# Nanobody design against Halomonas flagellar protein FliT

Target sequence: MSAHLKGDAEAPVDRQALLLAAYESLMNASRRMLVSAEAGDWEALIEQEADYLVRVERIKRMDAQQPLDDGAAARKAALLEQILEQDLEVRRRLVERREELGRLIGSSRRQQALSRAYGPQQGGMPIDAAHRFGPPEP

Starting nanobody, numbered sequentially: QVQLVESGGGLVQAGGSLRLSCAASGISIDDYLMAWYRQDPGKQRALVARITLLGSTYYDDSVKGRFTISRDNAKNTVHLQMNSLKPEDTAVYYCNAVDPETYRDYWGQGTQVTVSS

Here is the predicted structure of the unmutated complex.
Amino acid sequence: MSAHLKGDAEAPVDRQALLLAAYESLMNASRRMLVSAEAGDWEALIEQEADYLVRVERIKRMDAQQPLDDGAAARKAALLEQILEQDLEVRRRLVERREELGRLIGSSRRQQALSRAYGPQQGGMPIDAAHRFGPPEP
Amino acid sequence: QVQLVESGGGLVQAGGSLRLSCAASGISIDDYLMAWYRQDPGKQRALVARITLLGSTYYDDSVKGRFTISRDNAKNTVHLQMNSLKPEDTAVYYCNAVDPETYRDYWGQGTQVTVSS
Repeated sequence: MSAHLKGDAEAPVDRQALLLAAYESLMNASRRMLVSAEAGDWEALIEQEADYLVRVERIKRMDAQQPLDDGAAARKAALLEQILEQDLEVRRRLVERREELGRLIGSSRRQQALSRAYGPQQGGMPIDAAHRFGPPEP
Repeated sequence: QVQLVESGGGLVQAGGSLRLSCAASGISIDDYLMAWYRQDPGKQRALVARITLLGSTYYDDSVKGRFTISRDNAKNTVHLQMNSLKPEDTAVYYCNAVDPETYRDYWGQGTQVTVSS
């Protein structure tokens, strides 16, 4: 396994070091998404999340191709824990934004007119599409 | 267009110090594994020092304690501080950047370091 990589990668470090660096790169990408979410830059966040998901799949495939020693596995686990924490906060802010938009749309003049026609049916069904498709739609 | 431009090489007496710099353009070094390599005439390039995206470092045994790699992401530069230089450190030094997800890499043109006895 590892012998092939040395011949192909004249300059780069070993495959374990490259995999850990790839997880560091993913952590940077997750942090950029969090910065965008904190700033309310939803257009940037949507683009970043699309790219992020592609990178997650690539890194999963890289990870599946090689074992890690105990030290590298511990480092990977620490990185993943931090990434998860950042991703959960990004998702929390996305859900909050989607709920805010739903309240604004629901209070429109047209929506209020329809509500009067059918009476107050306020305990309605939540719209729960965000978790089915990953990031919310623009 | 990606460019890595090394500077800071030259002639120095044994025991002296030099500081190499690598200025990157066309990429943000934030996302790259950065390294210094050196090449003796007629030999392959050998890794001298490496610094990860988050700042973890590796050094070849021959330079540990004497050389320090660092990154300045705000200025998009990487440095190699070389102390206690020996004639054996004489080589062309190259800056290298590797995208750890795609393995795409970039090289500078190199800077000559010559350590006189």

All structures and binding outcomes here are computed predictions, with no experiment behind them.

## CDR2 and CDR3

The binder is altered by S56K/N96A, and its predicted grip loosens relative to the starting design. S56 in CDR2 only grazes target E24, and lysine finds no steady partner. Position 96 in CDR3 goes from no steady contact to brushing target L5. The pose shifts, but these marginal contacts do not explain the loss.

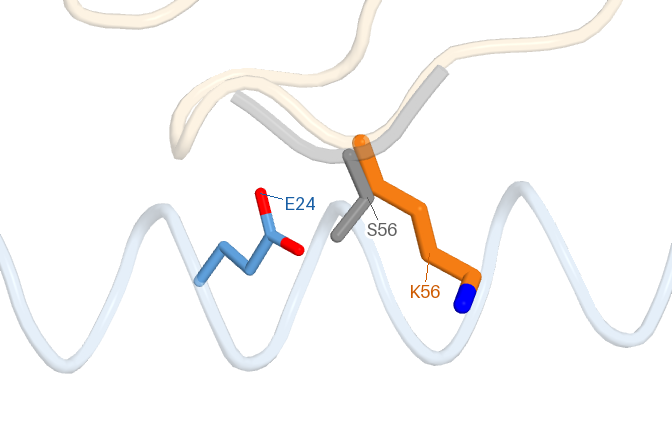
S56K near target E24, with the old side chain gray, the new one orange and target residues blue. Each close-up shows one of several predicted models, with close polar atoms joined by dashes; some don't hold up in repeat predictions, and the text doesn't count them.

P100F/Y103D is predicted to weaken binding greatly. In the incumbent, still the starting design, P100 rests on target A21 and A22, and Y103 on target L18 and M62. The candidate has no reliable pose. Phenylalanine may be too bulky for the alanine patch, though the aspartate could also be responsible.

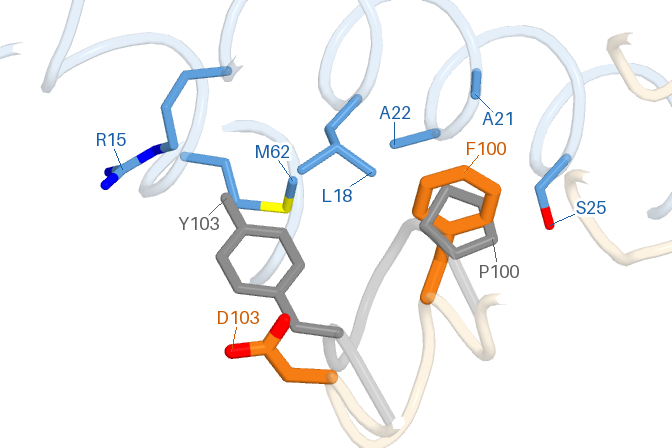
P100F/Y103D laid onto the earlier pose, with target L18, A21, A22 and M62.

According to the prediction, E101D/Y103E binds better than the incumbent and replaces it. D101 keeps the hydrogen bond to target S25 and the salt bridge to R55, but loses glutamate's bridge to R58 and its packing on A22, R55 and I59. E103 retains target L18 and gives up M62. An acid may suit this arginine-rich area, but the contacts alone do not explain the gain.

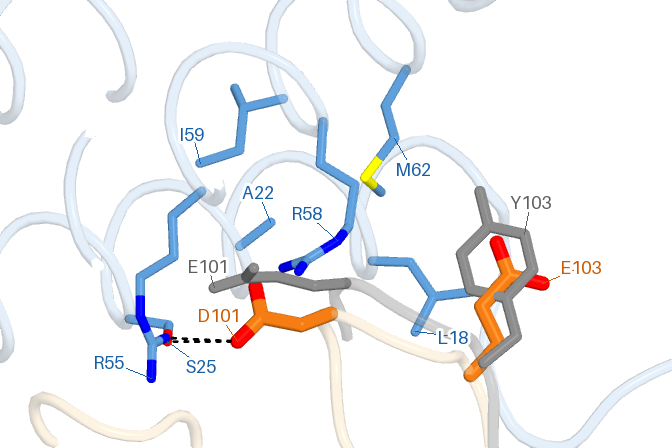
E101D/Y103E with target L18, S25, R55, R58 and M62.

## Around target E24

With L53I/L54F in CDR2, the binder is expected to bind far less readily. Both backbone hydrogen bonds to target E24 survive. I53 loses leucine's contact with target A21, while F54 extends beyond E24 and M27 to N28 and L79. Binder D31 and S56 also gain hydrogen bonds, to target N28 and R75 respectively. These additions leave the loss unexplained, though the branched isoleucine or the large ring may fit poorly.

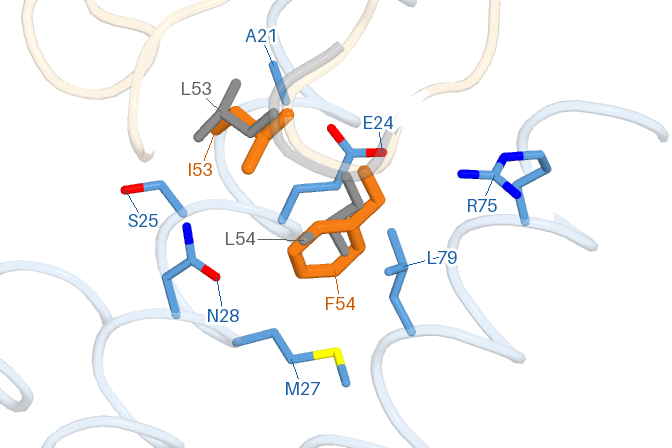
L53I/L54F with target A21, E24, M27, N28 and L79.

For L54S, predicted binding moves downward. Serine keeps the backbone bond and adds hydrogen bonds to target E24 and R75, but leucine's packing on E24 and M27 disappears. The pose shifts, and binder R50 pairs with target D14. Nonpolar cover at position 54 appears to be worth more than these polar gains.

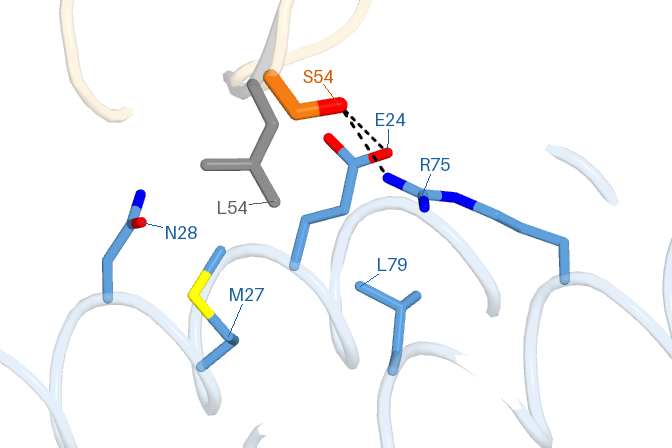
L54S with target E24, M27 and R75.

## The CDR loops on the target helices

The T52R/D101E candidate has a much looser predicted grip and no trustworthy pose. In the incumbent, T52 hydrogen-bonds to and packs against target E24, while D101 engages target S25 and R55. The starting design accommodates E101, so suspicion falls on crowding by arginine, although E101 now has a different neighbour at 103.

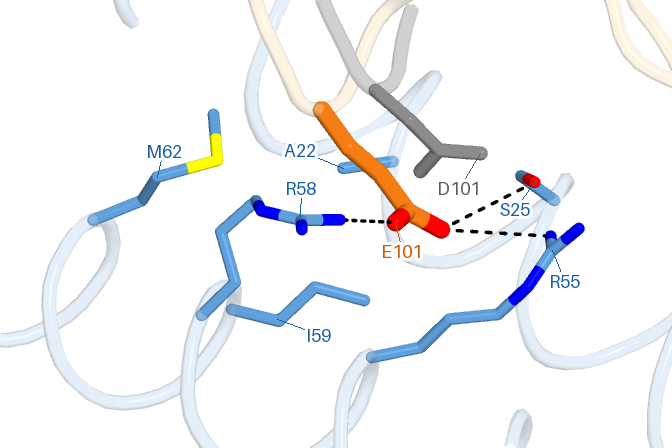
D101E with target S25, R55 and R58.

L33M/P100V weakens computed binding. In CDR1, L33 packs on target V13, whereas methionine only skims A17 and A21. V100 keeps target A21, trades A22 for L18 and makes a backbone hydrogen bond to R58. The pose moves, and binder S56 bonds to target R75. Lost packing or lost proline rigidity could account for the decline.

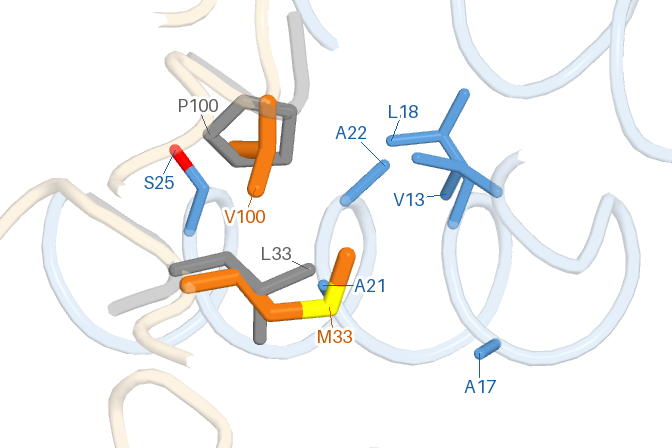
L33M/P100V with target V13, A17, L18, A21 and A22.

The prediction puts P100T/D101E far below the incumbent, without a dependable pose. Threonine replaces the ring lying on target A21 and A22 with a more flexible, polar residue, and glutamate lengthens the acid serving target S25 and R55. Both candidates containing D101E fall sharply, so it cannot be cleared of blame.

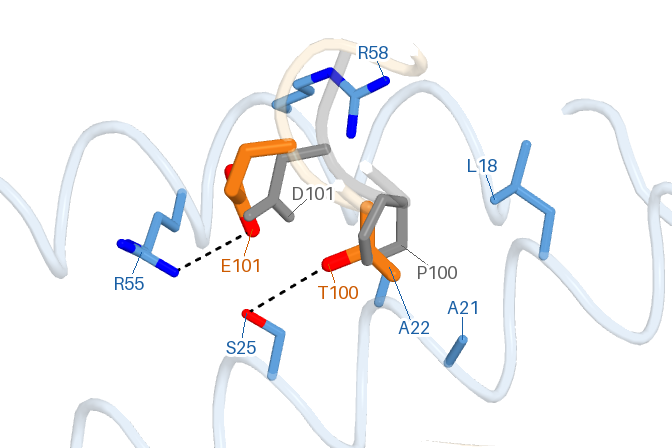
P100T/D101E with target A21, A22, S25 and R55.

Carrying P100A/D105K, the binder is predicted to bind less readily. Alanine holds target A21 but loses A22. D105 in CDR3 has no steady partner, and lysine merely brushes target E10, A11 and V13. The pose shifts, with binder R50 settling against target A17. Thinner coverage of the alanine patch is a plausible cause, though not an isolated one.

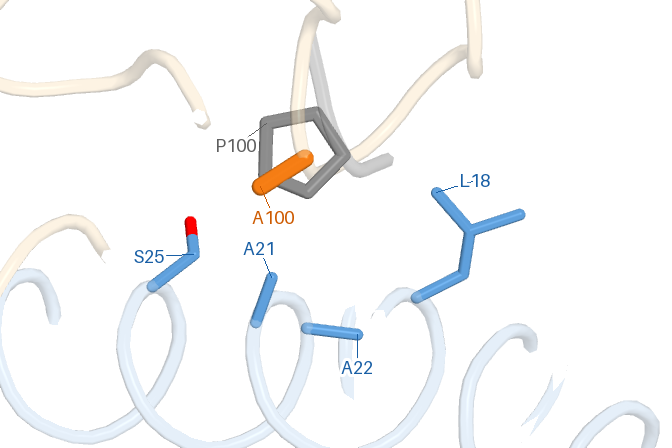
P100A with target A21 and A22.

D30T/T52S sends predicted binding upward and becomes the incumbent. Position 30 in CDR1 barely reaches target N28 before or after. S52 keeps the hydrogen bond to target E24 without threonine's packing, and binder R50 gains contact with target A17. A smaller hydroxyl side chain may seat CDR2 more comfortably, but removing the charge at 30 could matter too.

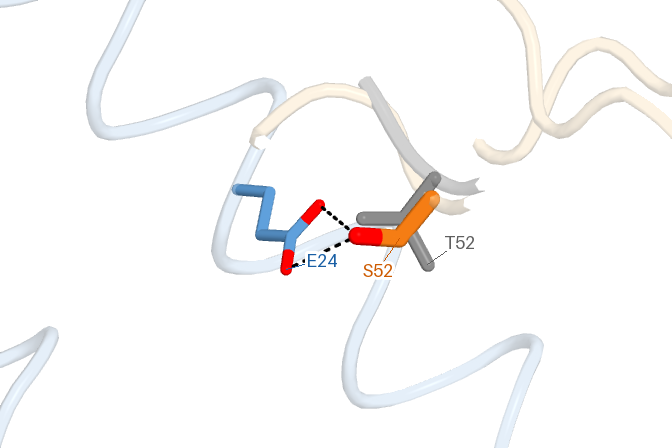
T52S with target E24.

## CDR3 and the target's N-terminal region

After S56R/D105Y, the modelled grip stays about as it was, and the incumbent stands. D105 only grazes target K6. Tyrosine packs on target H4, A11 and P12 and forms hydrogen bonds with H4, D8 and A11. Binder Y37 moves from target A11 to P12, which N96 also meets, and R50 loses target A17. R56 presses against target R75, which serine scarcely reaches, so repulsion may offset the new contacts. Alternatively, those contacts may be worth little.

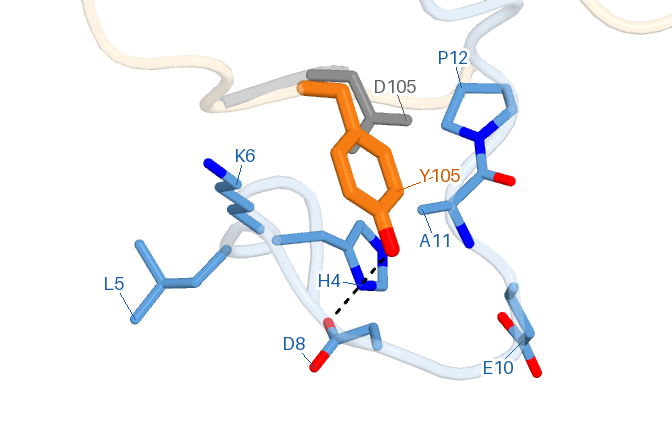
D105Y with target H4, D8, A11 and P12.

D105E leaves predicted binding essentially unchanged and is not kept. The longer acid exchanges a glancing contact with target K6 for proximity to the like-charged E10, suggesting that an acid here contributes little.

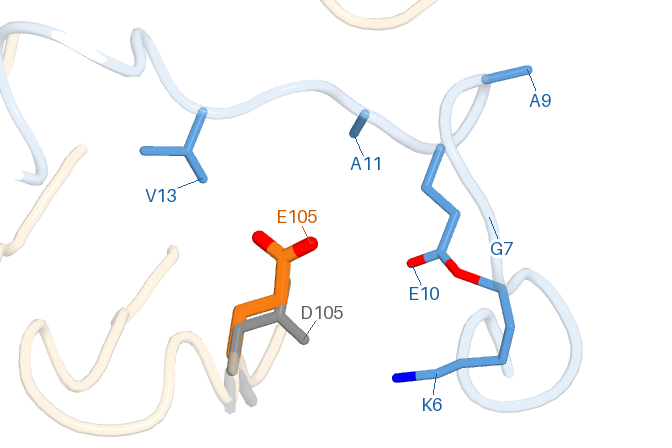
D105E with target K6 and E10.

## Facing the target's arginines

E103K is predicted to bind far worse than the incumbent, where E103 now forms salt bridges with target R15 and R58 and packs on L18. Lysine loses all of these and only grazes target M62. The pose shifts, binder D101 leans on target R58, and Y37 leaves target A11. This lone change suggests that a positive charge is poorly tolerated beside the arginines.

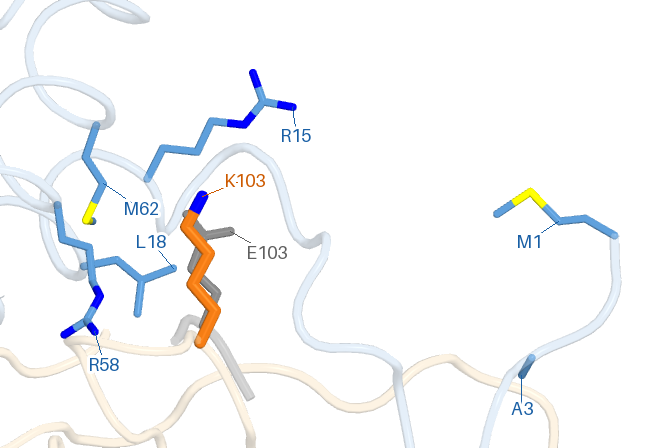
E103K with target R15, L18, R58 and M62.

With D101T, the binder is expected to bind more readily, and this candidate becomes the incumbent. Aspartate's hydrogen bonds to target S25 and R58 and its bridge to R55 give way to threonine packing on A22, R58 and I59. Binder D31 takes up the R55 bridge, and both T30 and D31 hydrogen-bond to target N28, while R50 loses target A17. A compact, partly nonpolar residue seems to suit this spot, with CDR1 satisfying the arginine instead.

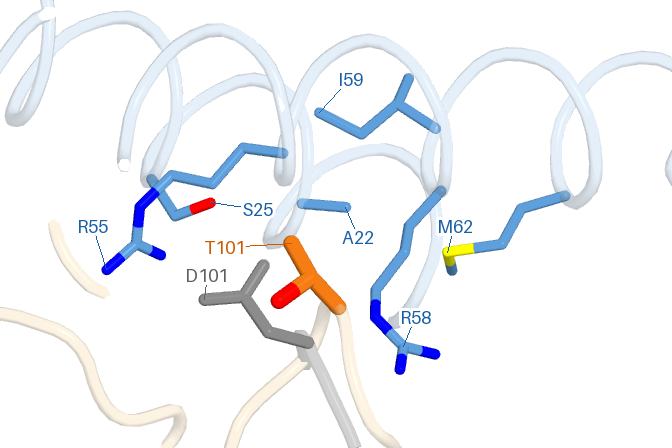
D101T with target A22, S25, R55, R58 and I59.

For D31Q/P100I, predicted binding drops steeply, and no credible pose emerges. Glutamine lacks the charge with which D31 bridges target R32 and R55, and isoleucine replaces the proline on target A21 and A22. Either change could be responsible.

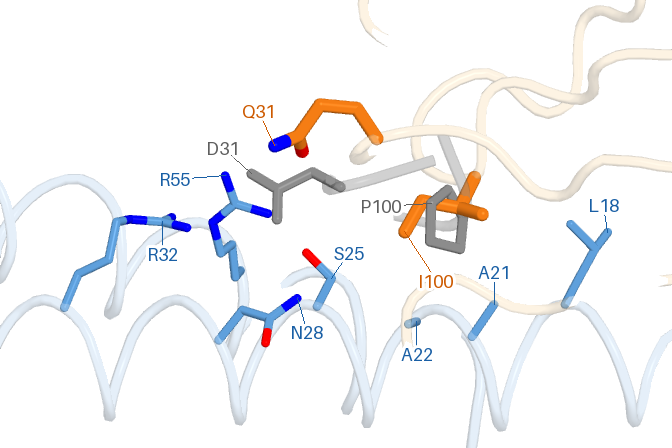
D31Q/P100I with target A21, A22, N28, R32 and R55.

## What the target asks of a binder

The best design carries D30T/T52S/E101T/Y103E. It has a confidently modelled interface and is predicted to bind far better than the start.

Final sequence: QVQLVESGGGLVQAGGSLRLSCAASGISITDYLMAWYRQDPGKQRALVARISLLGSTYYDDSVKGRFTISRDNAKNTVHLQMNSLKPEDTAVYYCNAVDPTTERDYWGQGTQVTVSS

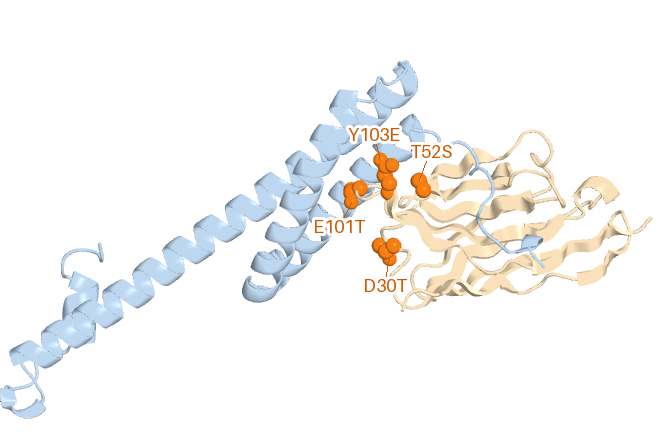
The final complex, with the target pale blue, the binder pale orange and side chains that differ from the start as orange spheres.

The predictions favor acids facing the target's arginines: binder D31 for R32 and R55, and E103 for R15, with packing on L18. Between them, they favor compact side chains, with P100 on target A21 and A22, and T101 on A22, R58 and I59. Every candidate replacing P100 fares worse, although each also carries a second change.

Around target E24, the predictions favor a small hydroxyl at binder position 52 and leucines at 53 and 54, which bond to E24 through their backbones and together cover A21, S25 and M27. Supporting contacts come from binder T30 on target N28, L33 on A21, Y37 on A11, R50 on D14 and T102 on R58.

The clearest changes to avoid are lysine at 103 and serine at 54. Bulky replacements at 52, 54 and 100 are suspect on paired evidence only. Changes tried at 56 and 105 bring no predicted gain, even when they add contacts.